Researcher: The target is a regulatory LuxR family protein from Micromonospora.

Target sequence: MPVHDGLATAPPAGDSLPTLEVSKLDRDILRQLAAGHTDEATAVRLNVSPRTVRRRVALIGEQLGVQGRFGLGVAAAQLGLVSVRRR

Starting minibinder: SRLRRILRRLRRAARRNSISPEIFANFARDFRRYYHRHFPHHHHDDDDALEALVEQIEADIARVRRSVRAGRAGLVRLRL

All structures and binding effects here are computed predictions, not experimental measurements.

What does the binder edit G74Y do? Gly74 sits in a loop and only grazes target Leu17 and Thr19.

Modeller: It is predicted to be damaging, so the starting design remains the template, the best design so far on which each mutant is built. Tyrosine rests against target Leu17, Pro18 and Thr19, but these added contacts do not explain the setback. Perhaps the loop needs glycine's flexibility.

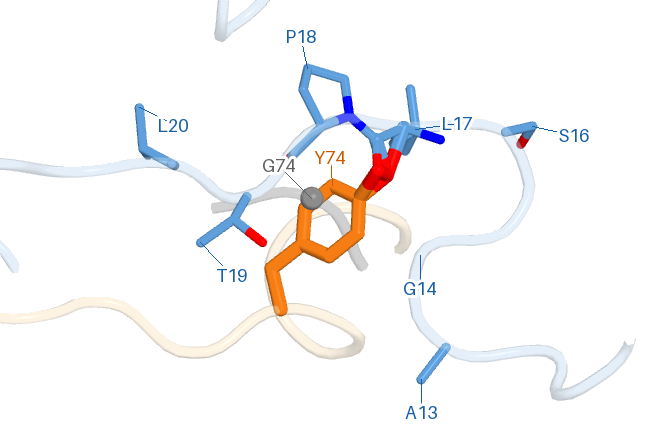
G74Y near target Leu17, Pro18 and Thr19, with the old residue gray, the new one orange and target residues blue. In every panel, a dashed line is a polar contact in that particular model; the discussion ignores those that don't recur across predictions.

Researcher: In helix 3, binder Ser67 touches target Leu64 and hydrogen-bonds to its backbone. How does S67H fare?

Modeller: The modelled interaction is about the same, and the template keeps serine. Histidine preserves both interactions with target Leu64 and also reaches Gly65, so it seems to do much the same job.

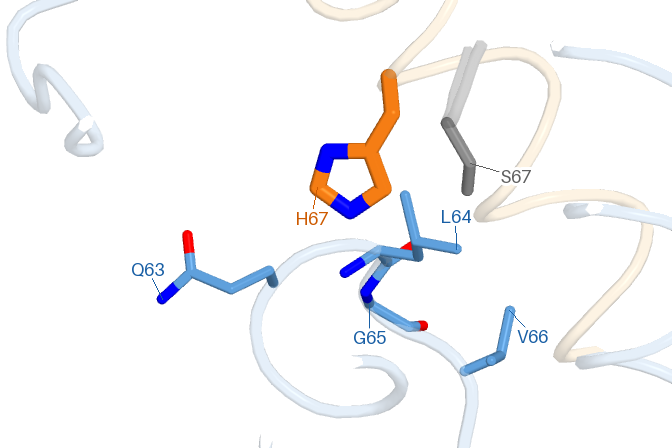
S67H beside target Leu64 and Gly65.

Researcher: What about I19H? The binder's Ile19 lies in a loop, against target Val74.

Modeller: The modelled interaction gets much weaker, and isoleucine stays. This mutant cannot be placed reliably on the target, so its contacts are unknown. A polar ring is probably a poor substitute for a branched hydrocarbon next to valine.

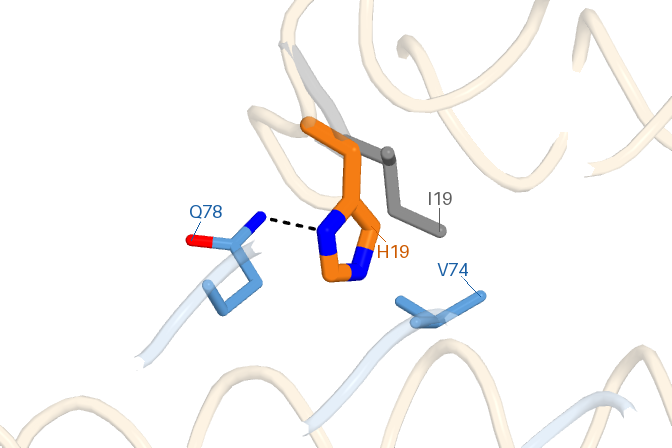
I19H with target Val74 and Gln78.

Researcher: Binder Arg77, in the C-terminal loop, brushes target Leu20 and Glu21. What happens with R77N?

Modeller: That edit is predicted to be tolerated, without displacing the template. Asparagine meets target Thr19, and binder Gln56 gains contact with target Gly68. The arginine's positive charge apparently contributes little, despite the nearby glutamate.

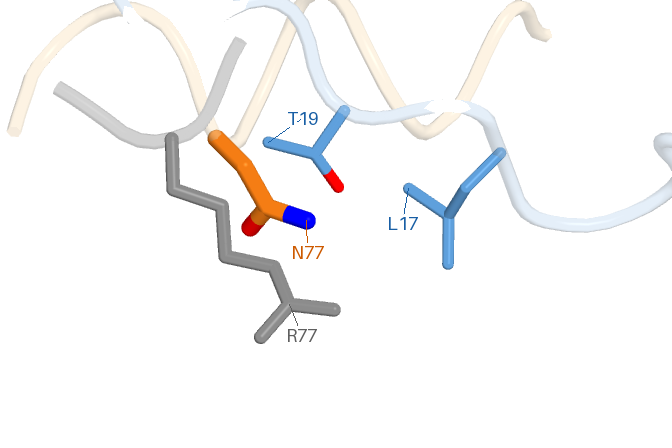
R77N near target Leu17 and Thr19.

Researcher: Its neighbor Leu78 nestles against target Val22 and Leu81. And L78F?

Modeller: Predicted binding hardly changes, so leucine is retained. Phenylalanine keeps both partners and extends to target Arg27. There seems to be room for a larger hydrophobic group, but no reward for it.

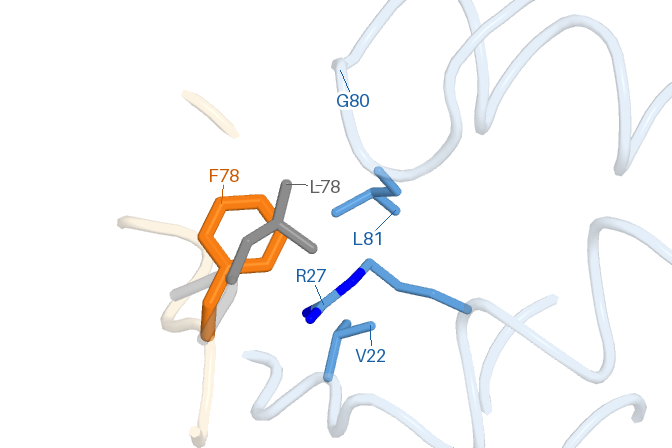
L78F among target Val22, Arg27 and Leu81.

Researcher: In helix 2, binder Asp30 lies against target Ala35. What comes of D30N?

Modeller: The modelled interaction gets much stronger, and this mutant becomes the template. Asn30 hydrogen-bonds to the backbone of target Ala34 and touches Gly36, while binder Asn26 also gains a hydrogen bond to that alanine's backbone. Asparagine is close to aspartate in size but is neutral and can donate hydrogen bonds. It likely suits backbone carbonyl oxygens that a negative charge would repel.

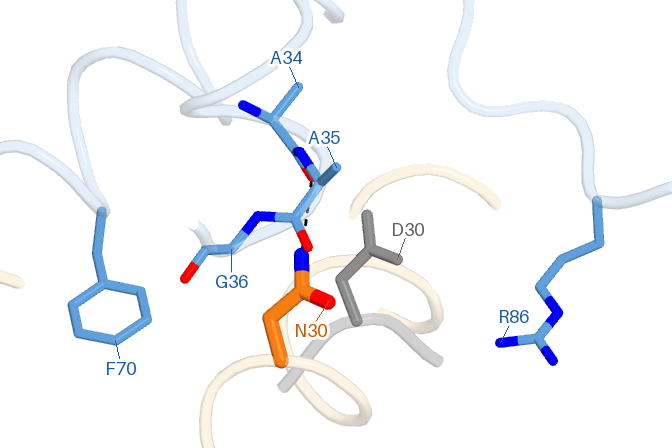
D30N beside target Ala34, Ala35 and Gly36.

Researcher: On the same binder helix, Ile23 contacts target Val74, Ala77 and Gln78. How does I23Q compare?

Modeller: It is predicted to be severely damaging and is not carried forward. No dependable bound arrangement emerges. The likely trouble is that a polar amide is costly to bury against valine and alanine side chains, which offer it no hydrogen bonds.

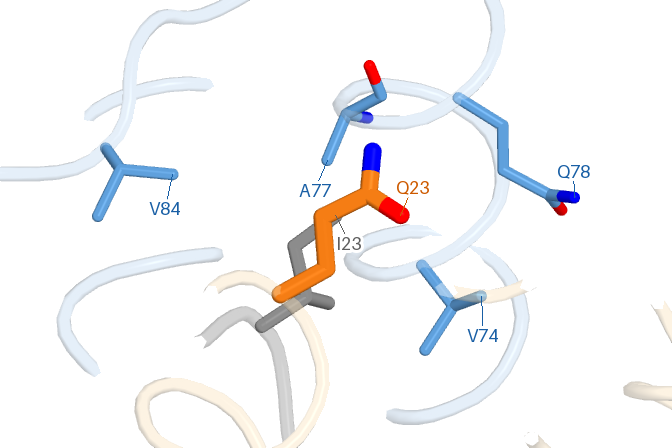
I23Q with target Val74, Ala77 and Gln78.

Researcher: Binder Val76, in the terminal loop, touches target Leu20, Val22 and Leu81. What does V76I do?

Modeller: The prediction is essentially level, leaving the template as it is. Isoleucine keeps target Leu20 but trades the other partners for Leu64. One set of hydrophobic contacts may simply be worth as much as the other.

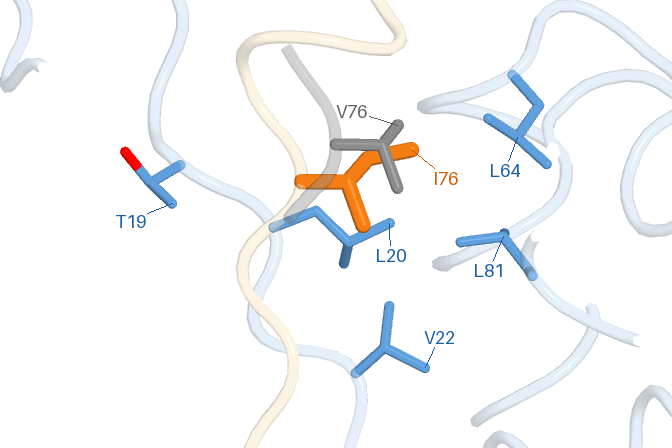
V76I among target Leu20, Val22, Leu64 and Leu81.

Researcher: And F31I? Phe31, in the binder's helix 2, leans on target Phe70.

Modeller: The modelled interaction gets weaker, so phenylalanine stays. Isoleucine still touches target Phe70, and binder Asp60 and Val64 gain contacts with target Gln67 and Val74, respectively. The contacts alone do not explain the loss, though a broad aromatic ring may cover the target's ring better.

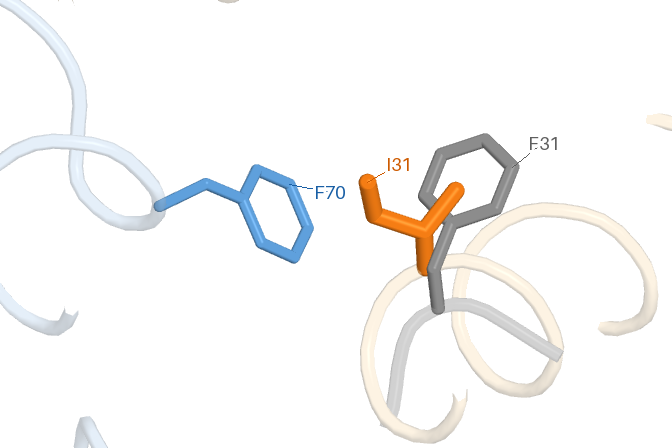
F31I next to target Phe70.

Researcher: Leu80, at the binder's tip, has no consistent partner on the target. Does L80F matter?

Modeller: It is predicted to be tolerated, and the template is unchanged. Phenylalanine finds no lasting contact either, which probably explains the lack of effect.

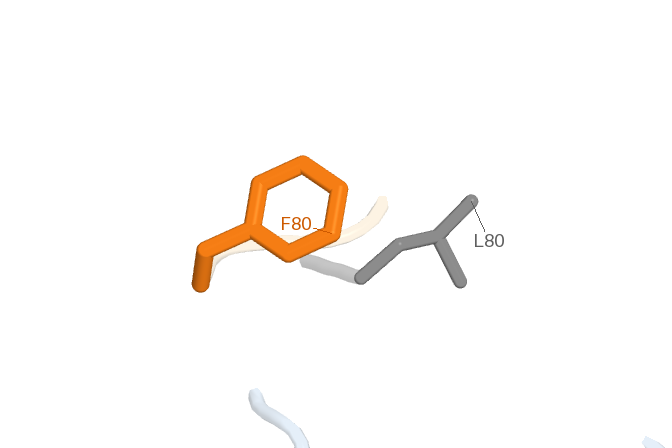
L80F, with no target residue close enough to be drawn.

Researcher: In the current template, Ser67 hydrogen-bonds to the backbone of target Leu64. What about S67L?

Modeller: This edit is predicted to be advantageous, and it joins D30N in the template. Leucine gives up the hydrogen bond and packs against target Leu64. Binder Gln56 gains contact with target Gln67, while binder Val68, Leu75 and Val76 lose their respective links to target Leu79, Leu20 and Leu81. Since histidine also touches Leu64 without benefit, the gain plausibly comes from a fully nonpolar side chain more than from size.

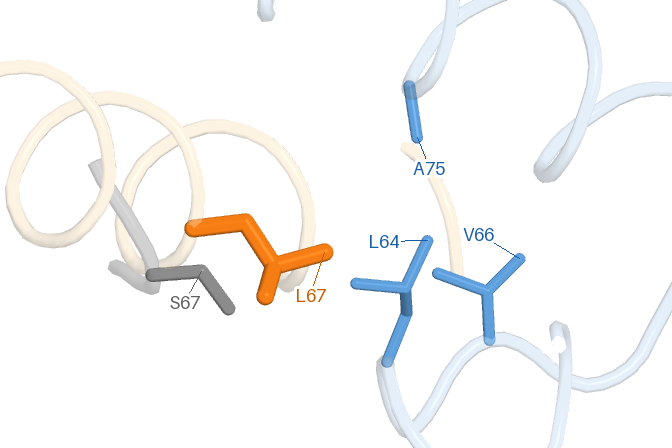
S67L near target Leu64, Val66 and Ala75.

Researcher: Binder Asp60, in helix 3, contacts target Val66 and Gly71 and hydrogen-bonds to the backbone of Gln67 and Gly68. How does D60Y fare?

Modeller: The modelled interaction gets far weaker, and aspartate is kept. The mutant has no trustworthy placement on the target. A compact carboxylate is well suited to accepting hydrogen bonds from neighboring backbone NH groups, and tyrosine probably both breaks that arrangement and crowds the site.

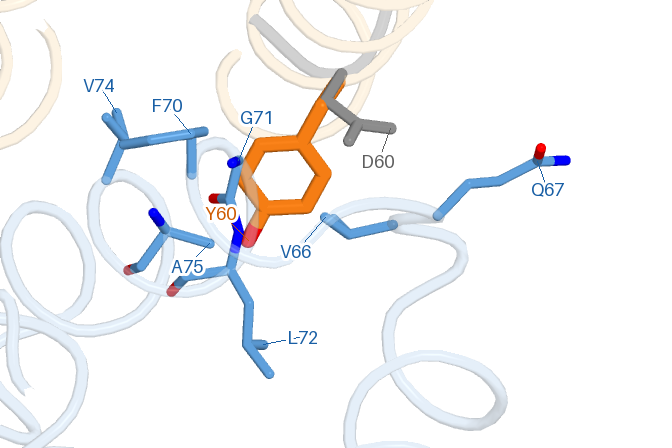
D60Y overlaid on the template's pose, near target Val66, Gln67 and Gly71.

Researcher: With Leu67 in the template, binder Val76 only skims target Pro18. What does V76I do in this setting?

Modeller: Predicted binding stays about level, so valine remains. Isoleucine reaches target Leu20 and Leu79, and binder Leu67 also meets that Leu79. The shifting partners suggest a loosely held loop whose individual contacts count for little.

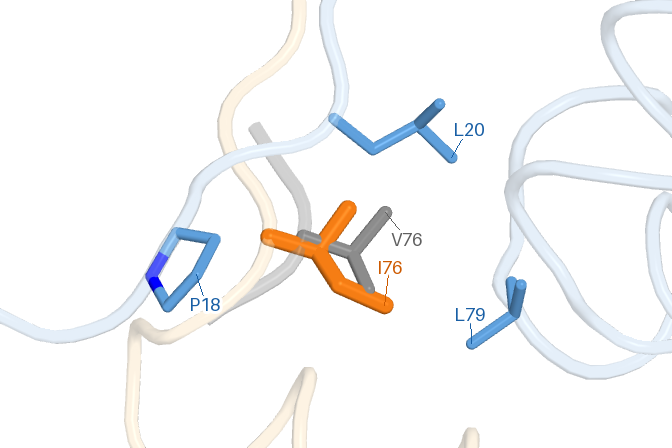
V76I with target Pro18, Leu20 and Leu79.

Researcher: Binder Leu80 now makes glancing contact with target Val22. And L80Q?

Modeller: Glutamine is predicted to be tolerated, though it is not adopted. It has no stable partner, while binder Arg77 gains a backbone-to-backbone hydrogen bond with target Val22. With leucine, phenylalanine and glutamine all comparable, this end position appears not to need a hydrophobic residue.

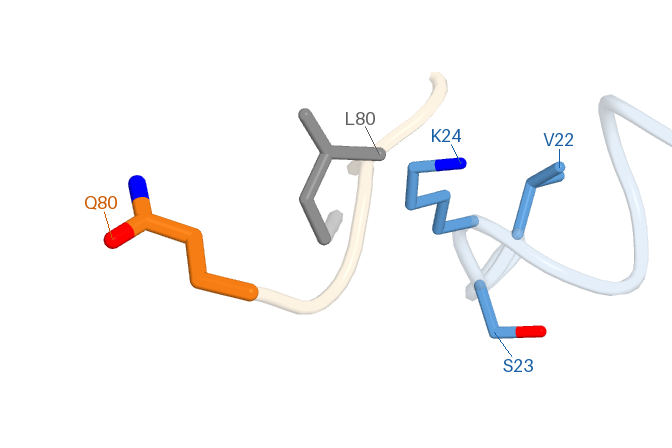
L80Q near target Val22, Ser23 and Lys24.

Researcher: What about L75R? This binder loop leucine lightly touches target Leu17 and Pro18.

Modeller: The modelled interaction holds steady, and so does the template. Arginine grazes the same residues, while binder Leu67 and Val68 pick up target Leu79. The position is probably exposed enough to accommodate a charge.

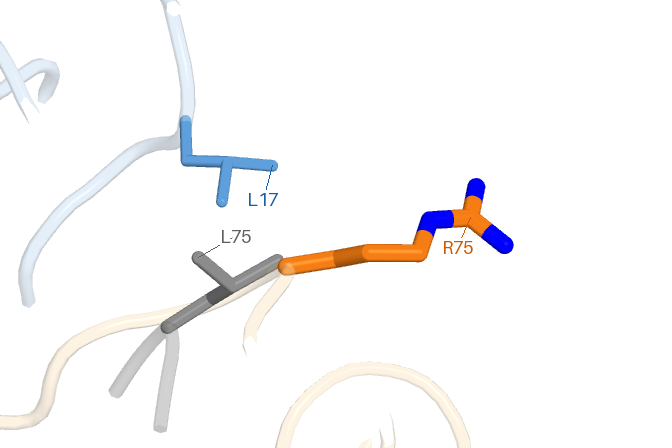
L75R beside target Leu17.

Researcher: Binder Asn26, in helix 2, hydrogen-bonds to the backbone of target Ala34 and touches Val84. What follows from N26M?

Modeller: It is predicted to be tolerated, with asparagine staying in the template. Methionine loses the hydrogen bond but lies against target Ala34, Gly73, Ala77 and Val84. The backbone of binder Ser20 also loses its hydrogen bond to target Gln78. Broader packing may offset the lost polar interactions.

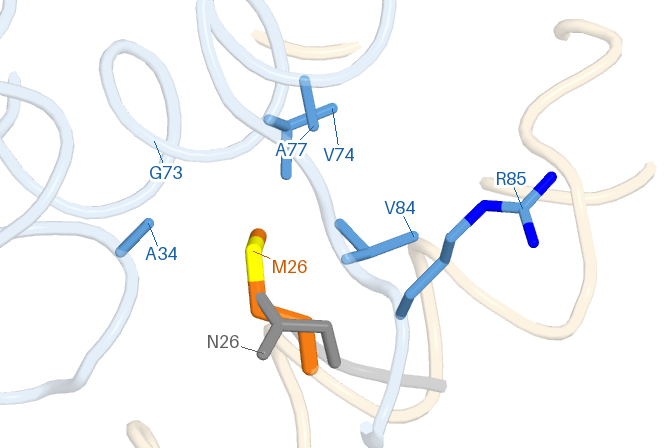
N26M among target Ala34, Gly73, Ala77 and Val84.

Researcher: A helical turn earlier, binder Glu22 rests on target Val84. How does E22W compare?

Modeller: There is no appreciable predicted change, and glutamate is retained. Tryptophan lies against target Arg86 instead. Binder Leu67 gains target Leu79, while binder Arg63 loses its hydrogen bond to the backbone of target Gly65. These exchanges may roughly cancel.

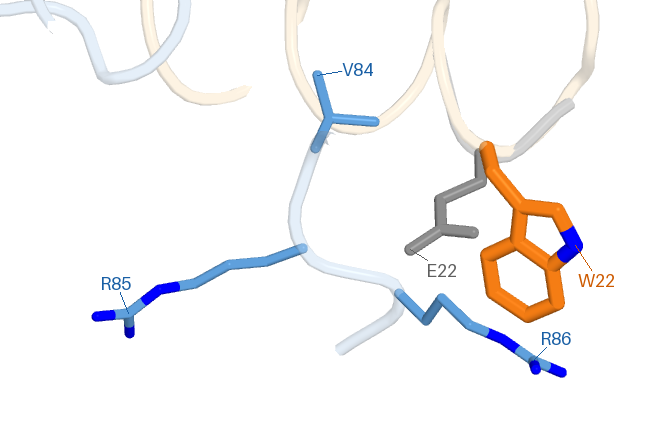
E22W alongside target Val84, Arg85 and Arg86.

Researcher: What does I23A do, with binder Ile23 still against target Val74, Ala77 and Gln78?

Modeller: The modelled interaction gets weaker, so the template keeps isoleucine. Alanine reaches only target Ala77. Binder Arg63 also swaps its hydrogen bond to target Gly65 for contact with Val66. Taken with the glutamine mutant, this suggests that position 23 needs both bulk and nonpolar character.

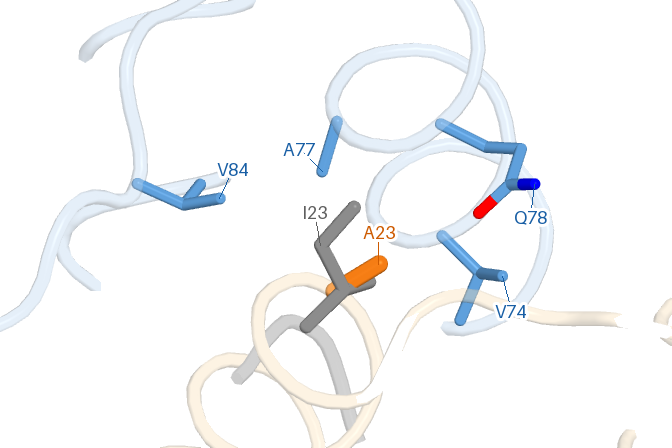
I23A with target Val74, Ala77 and Gln78.

Researcher: And L75Y, where the binder's leucine just brushes target Leu17 and Pro18?

Modeller: Tyrosine is predicted to be tolerated, and the template stands. Its ring finds target Pro12, apparently to little effect. As with arginine, the identity of this side chain seems unimportant.

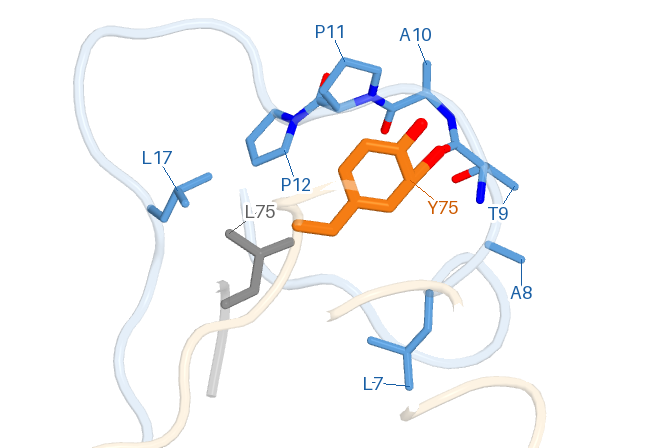
L75Y near target Pro12 and Leu17.

Researcher: Which design is best overall?

Modeller: The one carrying D30N and S67L, whose modelled interaction is much stronger than the starting design's and whose interface is predicted with confidence.

Final sequence: SRLRRILRRLRRAARRNSISPEIFANFARNFRRYYHRHFPHHHHDDDDALEALVEQIEADIARVRRLVRAGRAGLVRLRL

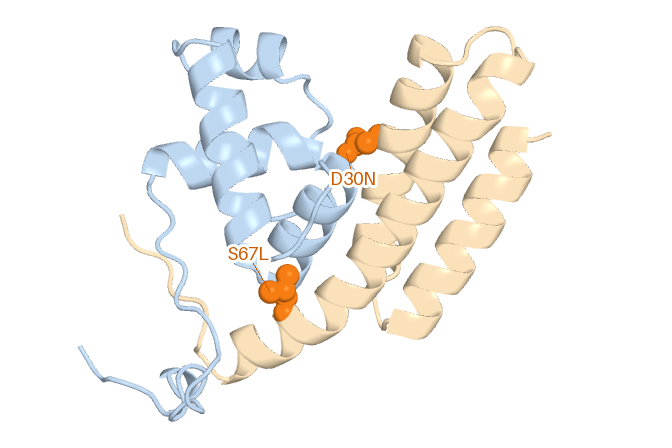
The whole final complex, with the target pale blue, the binder pale orange and the D30N and S67L side chains as orange spheres.

Researcher: What does this target want from a binder?

Modeller: The predictions favor hydrophobic coverage of the target helix bearing Phe70, Val74 and Ala77. On the binder, that means isoleucine at 19 and 23 and an aromatic ring at 31. Leucine at binder position 67 adds a nonpolar partner for target Leu64.

They also favor compact polar side chains matched to the target's backbone: neutral binder Asn30 for target Ala34, and binder Asp60 for target Gln67 and Gly68. Binder position 26 accepts either a hydrogen-bonding asparagine or a packing methionine, while the edits at 22, 75 to 78 and 80 make little difference.

The binder choices to avoid, according to the predictions, are polar replacements at 19 or 23, smaller side chains at 23 or 31, a negative charge at 30, and a bulky tyrosine in place of Asp60 or Gly74.